The binder covered a surface of the DUF3304 domain-containing protein from Burkholderia that was formed mainly by strands and loops, with aromatic side chains lying among alanines, cysteines and a few charged residues. Every structure and effect reported here rested on computation, and none was measured.

Target sequence: MTLAKFRSPIFGAVFSSFTLTACTNFTDDQLAGDGQALAMVPANHTDRYAVHIFIDKYWAGDVSAQAGGTKAACCFPGRKDWSKPISVTWEWGREEDAETKAITMPAEKHSALVNFPAHGPHQDPNWRKSDAYLCVIFRDLNTVALAFSPSGTECLTK

Starting minibinder, 72 residues: QSFFSIDELREYFYNADDELEYLRQKYQKLKDDDDDDDDDDDDDIEDLIEEYKQIKSQYEYLQKKIEEQENQ

Co-folded model of the target and the binder:
Amino acid sequence: MTLAKFRSPIFGAVFSSFTLTACTNFTDDQLAGDGQALAMVPANHTDRYAVHIFIDKYWAGDVSAQAGGTKAACCFPGRKDWSKPISVTWEWGREEDAETKAITMPAEKHSALVNFPAHGPHQDPNWRKSDAYLCVIFRDLNTVALAFSPSGTECLTK
Amino acid sequence: QSFFSIDELREYFYNADDELEYLRQKYQKLKDDDDDDDDDDDDDIEDLIEEYKQIKSQYEYLQKKIEEQENQ
């Protein structure tokens, strides 16, 4: 029986948190946003997995090939004006042949300037019908789009 | 006024926590491989630190929102 599991989280947290703590104390103005904060959901219609997905500085998670609509990262701050484009960055993960370990596809870093739907997220008196999700949609290996959605699952249909 | 249930907020919180743990392990691996005098390693470490700081801020935002709902 081992007790090693108890040690790892403590040391990792202290080491990383100590070096970064001063920069993570946000003011209330960054957290306030100009509307409802949105959960970010990737939807991936490509045969490669995407990692390190960011909308501007906000981490939006990762997504397996031909998958999505289930995992979310929180949160993108709300806005009153959705007319300006925004940077989306991501990486296509390295792929290897399972038997030979030869690299069949290298890792690839990508960046694109992408528009939001100009109307912004739909807001409804029934909050369940409001757009609570910002979809990051990989249509092909070079094409990413943003959409608003009332559910993560519907990001797959945008 | 909350779009997300406390269960959803906890899920997003644990997703962020898992990524922070992954980045801590990746940081340690890069530090262990830092015997090379490759400037690309220094840029990779800086990028990793910036990613960590951002995900940590999202983690803390979620922790605050969860605490607010628990105190309702």

The binder met this surface with an N-terminal loop and two helices. Its loop residues F3 and F4 lay against a target patch that included W127, A132 and Y133, and both helices reached target W59 and C74. Each trial mutated the template, meaning the best design up to that point, and was compared with it.

Trial 1 combined E51R, Y52L, Q54L and Q58R in helix 2. Binder E51 had hydrogen-bonded to target H52, Q54 had rested on target K57 and Y58, and Q58 had hydrogen-bonded to the backbone of target W59 and C74. Binder Y52 had no stable partner. In a word, predicted binding was worse, and by a wide margin. The variant could not be placed reliably on the target. Loss of the backbone bonds may have contributed, but no mutation was tested separately.

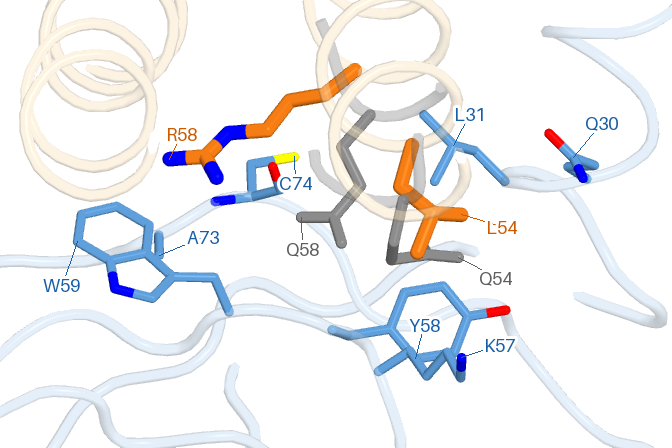
Q58R and Q54L near target K57, Y58, W59 and C74, with old side chains in gray, new ones in orange and target residues in blue. These views use one predicted model apiece and draw its polar contacts as dashes; a bond that most other predictions lack is treated as absent in the text.

Trial 2 introduced Q1A, R24I, E51F and Y52R. Of the residues replaced, E51 had sat against target H52 and F54, and Q1 had grazed target Q36. The predicted interaction with the target suffered badly, and no dependable binding mode emerged. A rigid ring at binder position 51 may have fitted poorly, although the other mutations could equally have been responsible.

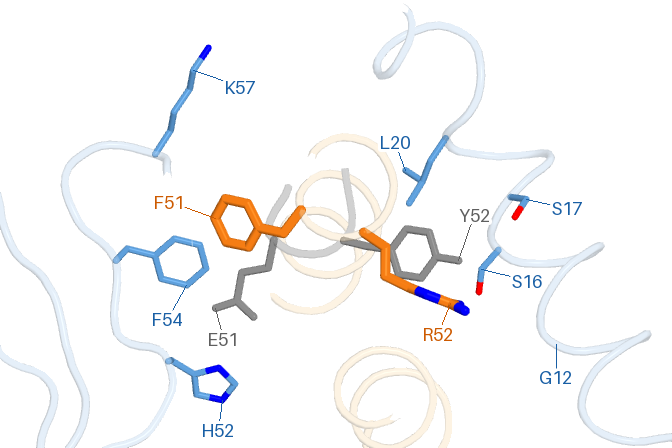
E51F and Y52R near target S16, S17, H52 and F54.

Trial 3 made E51M alone, replacing the glutamate that touched target F54 and hydrogen-bonded to target H52. Against this target, the variant was predicted to be a better binder than the template. Methionine lay against both rings without the hydrogen bond, and binder K64 gained a salt bridge to target D28. A flexible, nonpolar chain probably suited this aromatic pair better than a carboxylate, which is costly to remove from water. E51M was carried forward.

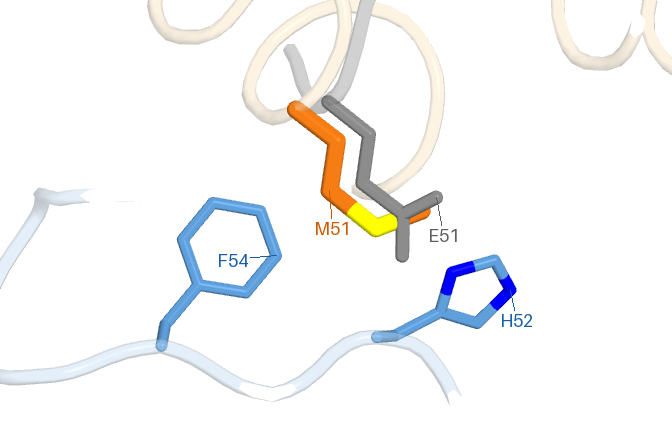
E51M beside target H52 and F54.

Trial 4 applied Y22Q, R24M, K31L and Q54V. Only Q54 had been in steady contact, with target F54, K57 and Y58. The mutations yielded a binder expected to grip the target far less firmly than the template did. Valine reached only target Y58, the binder shifted, and its Y12 lost a hydrogen bond to target Y133. Being short and β-branched, valine may have served both the contact and the helix poorly.

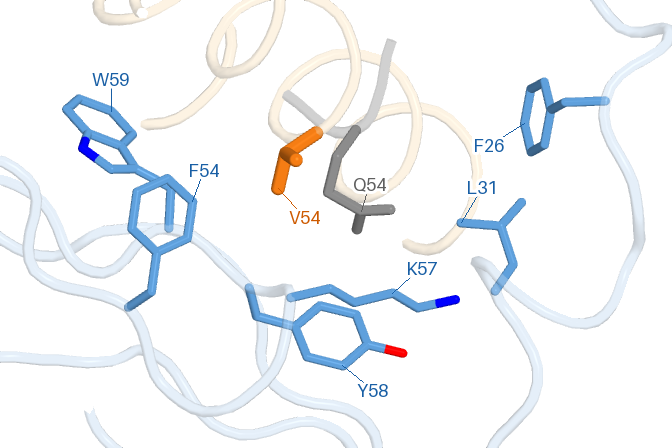
Q54V near target F54, K57, Y58 and W59.

Trial 5 tested I49Q, at a helix 2 position with no lasting target contact. The variant was predicted to keep roughly the same affinity, and the template was retained. The binder moved, but glutamine also found no partner, which probably explained the tolerance.

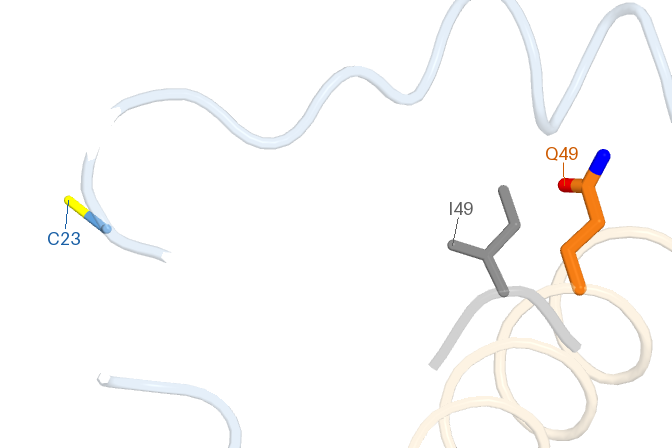
I49Q shown with target C23.

Trial 6 brought together R24K, K26R, I49K and S57K. Binder S57 had touched target F26 and binder K26 had brushed target H52, while the other two had no regular partners. The predicted effect could be summed up as neutral, and the template stood. The new residues kept both contacts, although the binder shifted and its N15 no longer lay against target K71. These positions appeared to have room for long, basic side chains.

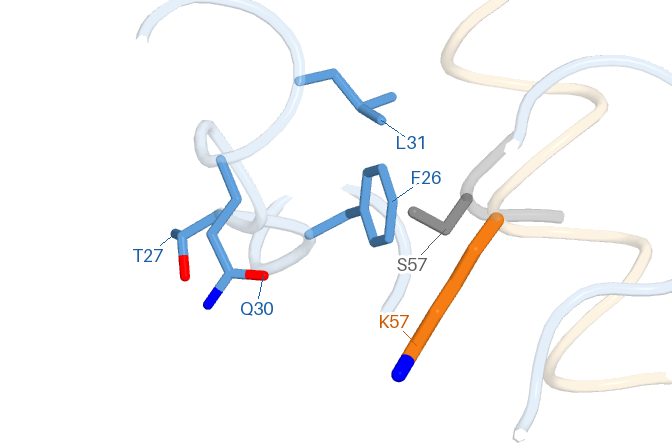
S57K near target F26, T27, Q30 and L31.

Trial 7 made L62N, replacing a helix 2 leucine that rested on target C74. The modelled interaction with the target suffered. Asparagine scarcely reached the cysteine, and the binder settled differently, its Y12 leaving target A39 and C74 for G69 and T70. The leucine probably supplied a hydrophobic contact that held the helices in place and that a small polar amide could not reproduce.

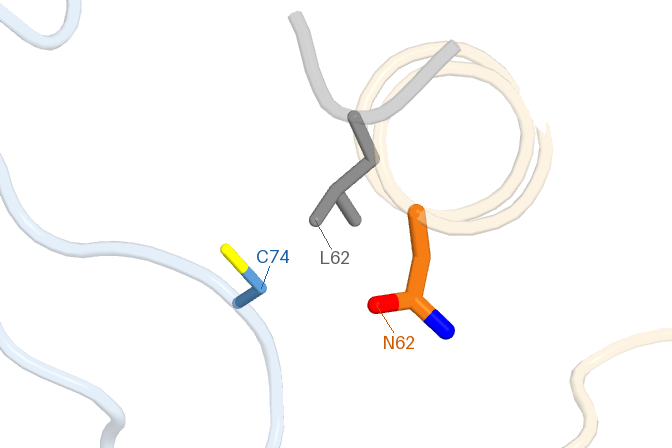
L62N beside target C74.

Trial 8 combined K31F, Y52A, I55M and Q58K. Binder I55 had lain on target W59 and Q58 had bonded to the backbone of target W59 and C74, whereas the other two made no consistent contact. The variant was computed to be a far worse binder of the target than the template, and its position was uncertain. Lysine cannot both donate and accept hydrogen bonds as glutamine does, which offered one possible explanation.

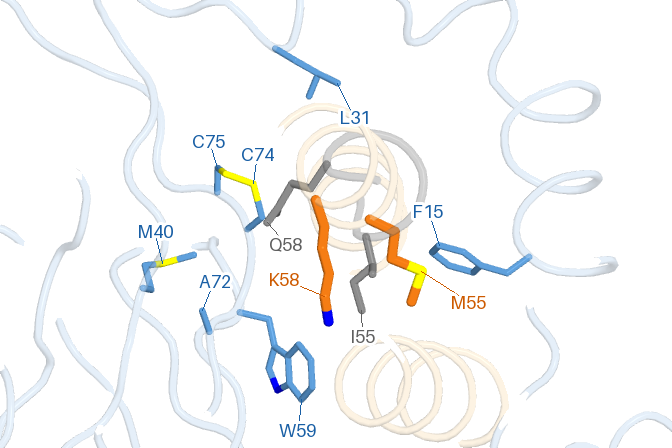
Q58K and I55M near target W59, C74 and C75.

Trial 9 examined E19L in helix 1. The glutamate had leaned on target W59, close to the like charge of target D62. The mutation yielded a binder predicted to hold the target much less firmly, with no well-defined placement. Removing the apparent repulsion was therefore not enough. The site probably needed a polar tip, since leucine could shield the target aspartate from water while offering it no partner.

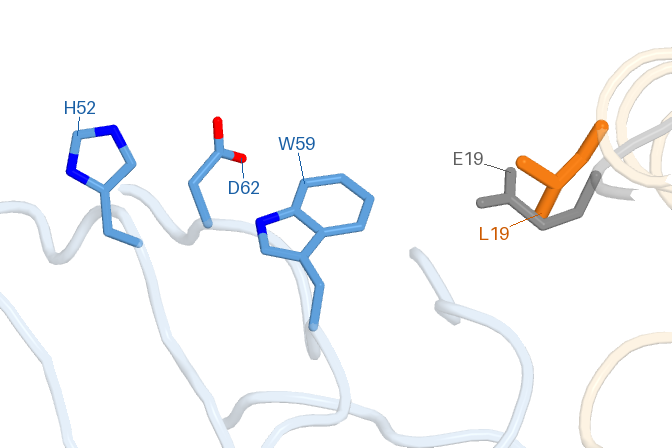
E19L near target H52, W59 and D62.

Trial 10 introduced K31Q, Q54V, I55L and K56L. Binder Q54 had contacted target F54, K57 and Y58, I55 had contacted target W59, and neither lysine was steadily engaged. The variant lost much of its predicted affinity. Leucine still met target W59, but valine missed target F54, and in the shifted complex binder Y12 and N15 lost their hydrogen bonds to the target. As in trial 4, valine was a plausible but unproven cause.

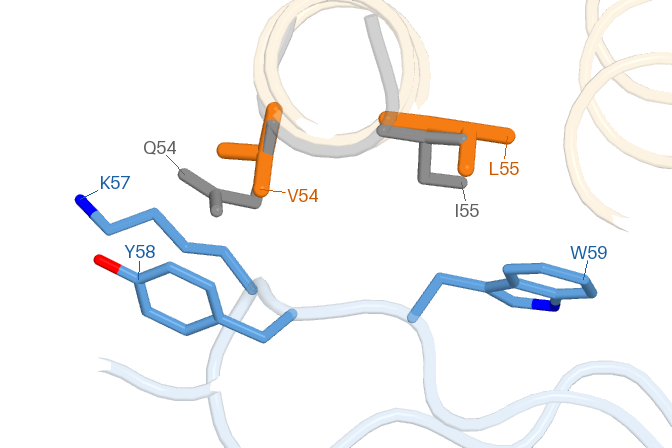
Q54V and I55L beside target K57, Y58 and W59.

Trial 11 comprised E19I, I55L, K56G and E60M. Binder E19 and I55 had both touched target W59, while K56 and E60 had no stable partners. The short verdict on predicted binding was much worse, and no reliable complex was obtained. A nonpolar residue near target D62 echoed trial 9, and glycine may also have weakened helix 2.

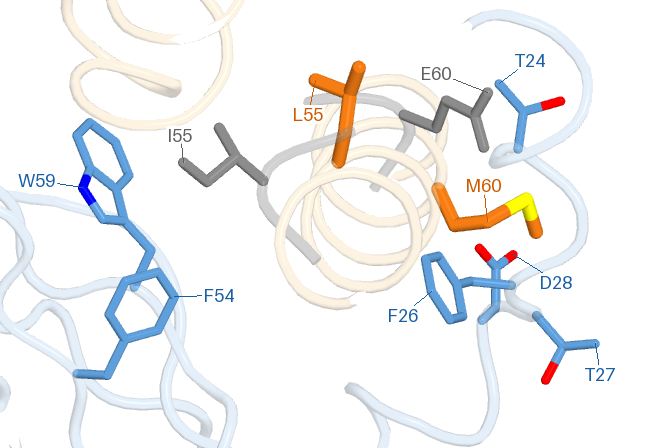
I55L and E60M near target F26, D28, F54 and W59.

Trial 12 applied F4P, E11D, E60I and Y61D. Binder F4 had nestled against target A39, A132 and Y133, and Y61 against target L31 and C75. Of the two glutamates, only E11 even grazed the target, at T70. The computed interaction suffered severely, leaving the binding mode unresolved. Removing two aromatic contacts at once was a likely cause, though their contributions could not be separated.

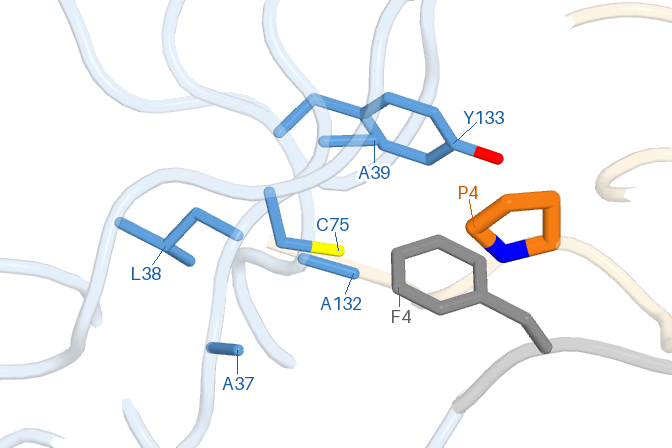
F4P near target A39, A132 and Y133.

Trial 13 combined Y12F, E19K, I49Q and Q54L. Binder Y12 had covered target A39, A72 and C74 and hydrogen-bonded to target Y133. Binder E19 had lain by target W59 and D62, Q54 had met target F54, K57 and Y58, and I49 had no steady partner. With respect to the target, the variant was predicted to be a better binder than the template.

In the repositioned complex, binder K19 formed a salt bridge with target D62 and a hydrogen bond to target H52 while still lying along target W59. Binder F12 kept the nonpolar contacts without the hydrogen bond, and L54 met target F54 and K57. Binder N15, I55 and Q58 gained contacts with target W59, F54 and Y58, respectively. The charge reversal was an attractive explanation, but it was not isolated. All four mutations were carried forward.

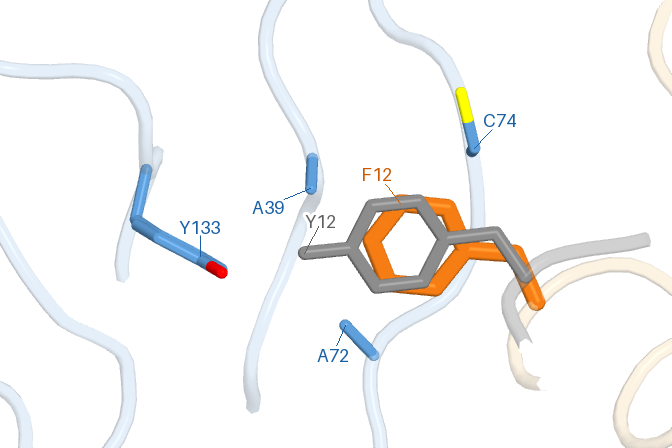
Y12F near target A39, A72, C74 and Y133.

Trial 14 made L62N in the new template, where the leucine still rested on target C74. This yielded a binder expected to grip the target far less firmly, and it could not be positioned with confidence. Together with trial 7, the result suggested that the cysteine needed a nonpolar partner in either background.

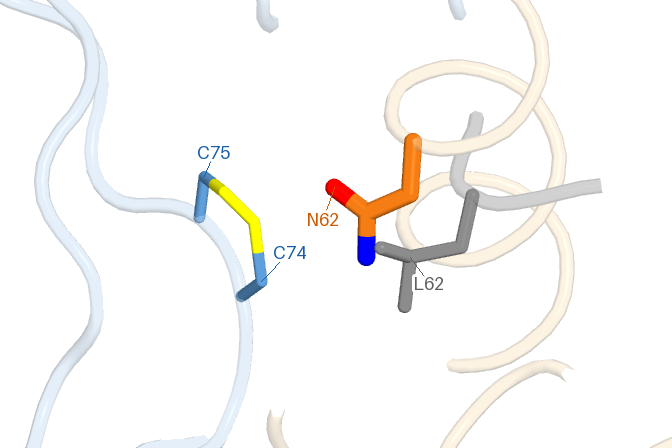
L62N near target C74 and C75.

Trial 15 tested S57D, at a serine that now only skimmed target L31. The variant approximately kept its predicted affinity and was not adopted. Aspartate made the same marginal contact. Since lysine had also been accepted here in trial 6, charge at this position seemed to matter little.

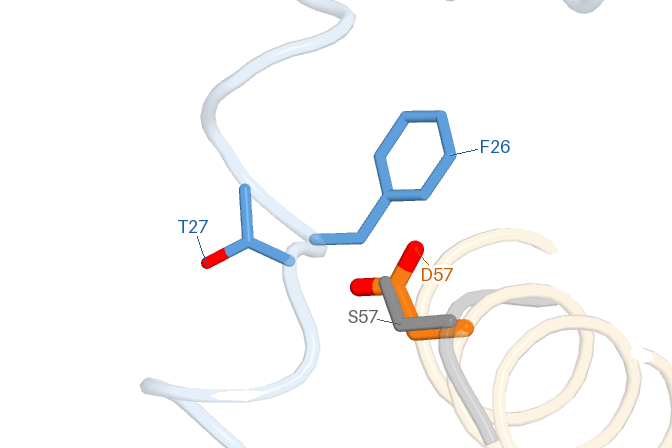
S57D near target F26 and T27.

Trial 16 introduced Y27W, D39E, I55L and Q58E. Binder Y27 had touched target F15, I55 had touched target F54 and W59, and Q58 had bonded to the backbone of target W59 and C74. Binder D39 had no persistent contact. Put briefly, predicted binding was far worse, with no trustworthy arrangement of the complex. Glutamate lacks the amide hydrogen-bond donor of glutamine and may have broken the backbone pairing, although the accompanying mutations could also have contributed.

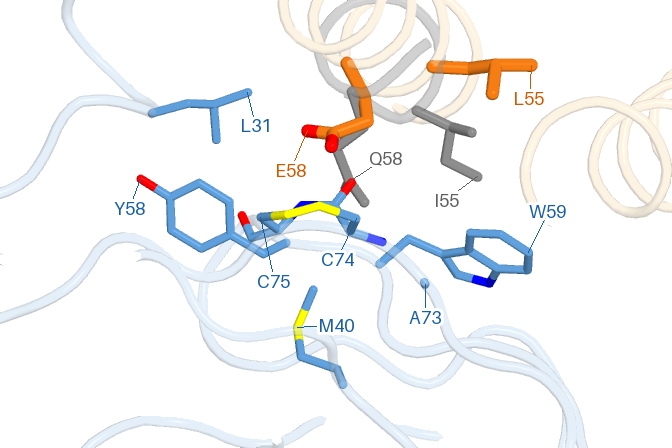
Q58E and I55L near target Y58, W59 and C74.

Trial 17 made E8Q in helix 1, where the glutamate had lightly touched target Y133. The predicted interaction was essentially unaffected, and the template was kept. The binder shifted and glutamine formed a hydrogen bond to that tyrosine. The contacts did not explain why the new bond brought no clear benefit.

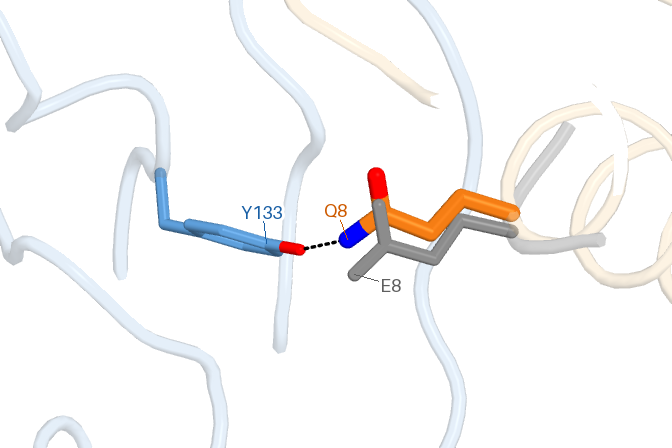
E8Q beside target Y133.

The best design overall was that of trial 13, which carried Y12F, E19K, I49Q, E51M and Q54L. It was predicted to bind better than the starting design, and its interface was modelled with confidence.

Final sequence: QSFFSIDELREFFYNADDKLEYLRQKYQKLKDDDDDDDDDDDDDIEDLQEMYKLIKSQYEYLQKKIEEQENQ

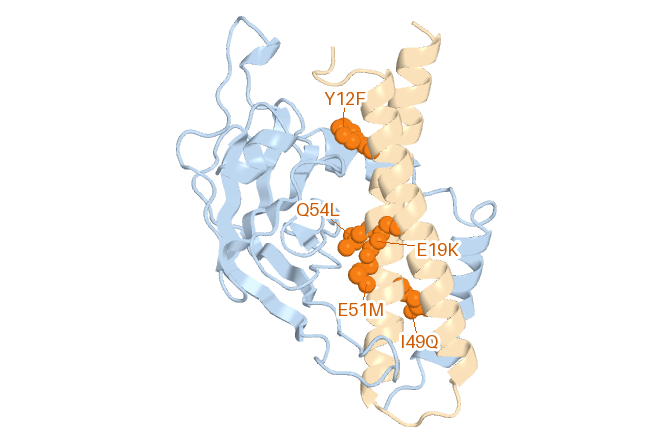
The final complex, with the target in pale blue, the binder in pale orange and the side chains that differ from the start as orange spheres.

Taken together, the predictions favored nonpolar coverage of the target's aromatic and cysteine-containing surface, supported by a few well-placed polar groups. The clearest evidence, from single mutations, favored flexible methionine at binder position 51 against target H52 and F54, and leucine at 62 against target C74. Binder position 19 appeared to need a long side chain with a polar end, and the best design used lysine there to span target W59 and pair with target D62.

The favored design also had aromatic residues at binder positions 3, 4, 12 and 61, leucine at 54, isoleucine at 55, and amides at 15 and 58 that bonded to the target backbone. Support for these came only from modelled contacts or combined mutations. Binder positions 8, 49 and 57 tolerated the polar substitutions tried. The predictions argued against asparagine at 62 and an aliphatic residue at 19 and, less conclusively, against valine at 54, replacing isoleucine at 55, a charge at 58, or removing the aromatic rings at 4 and 61.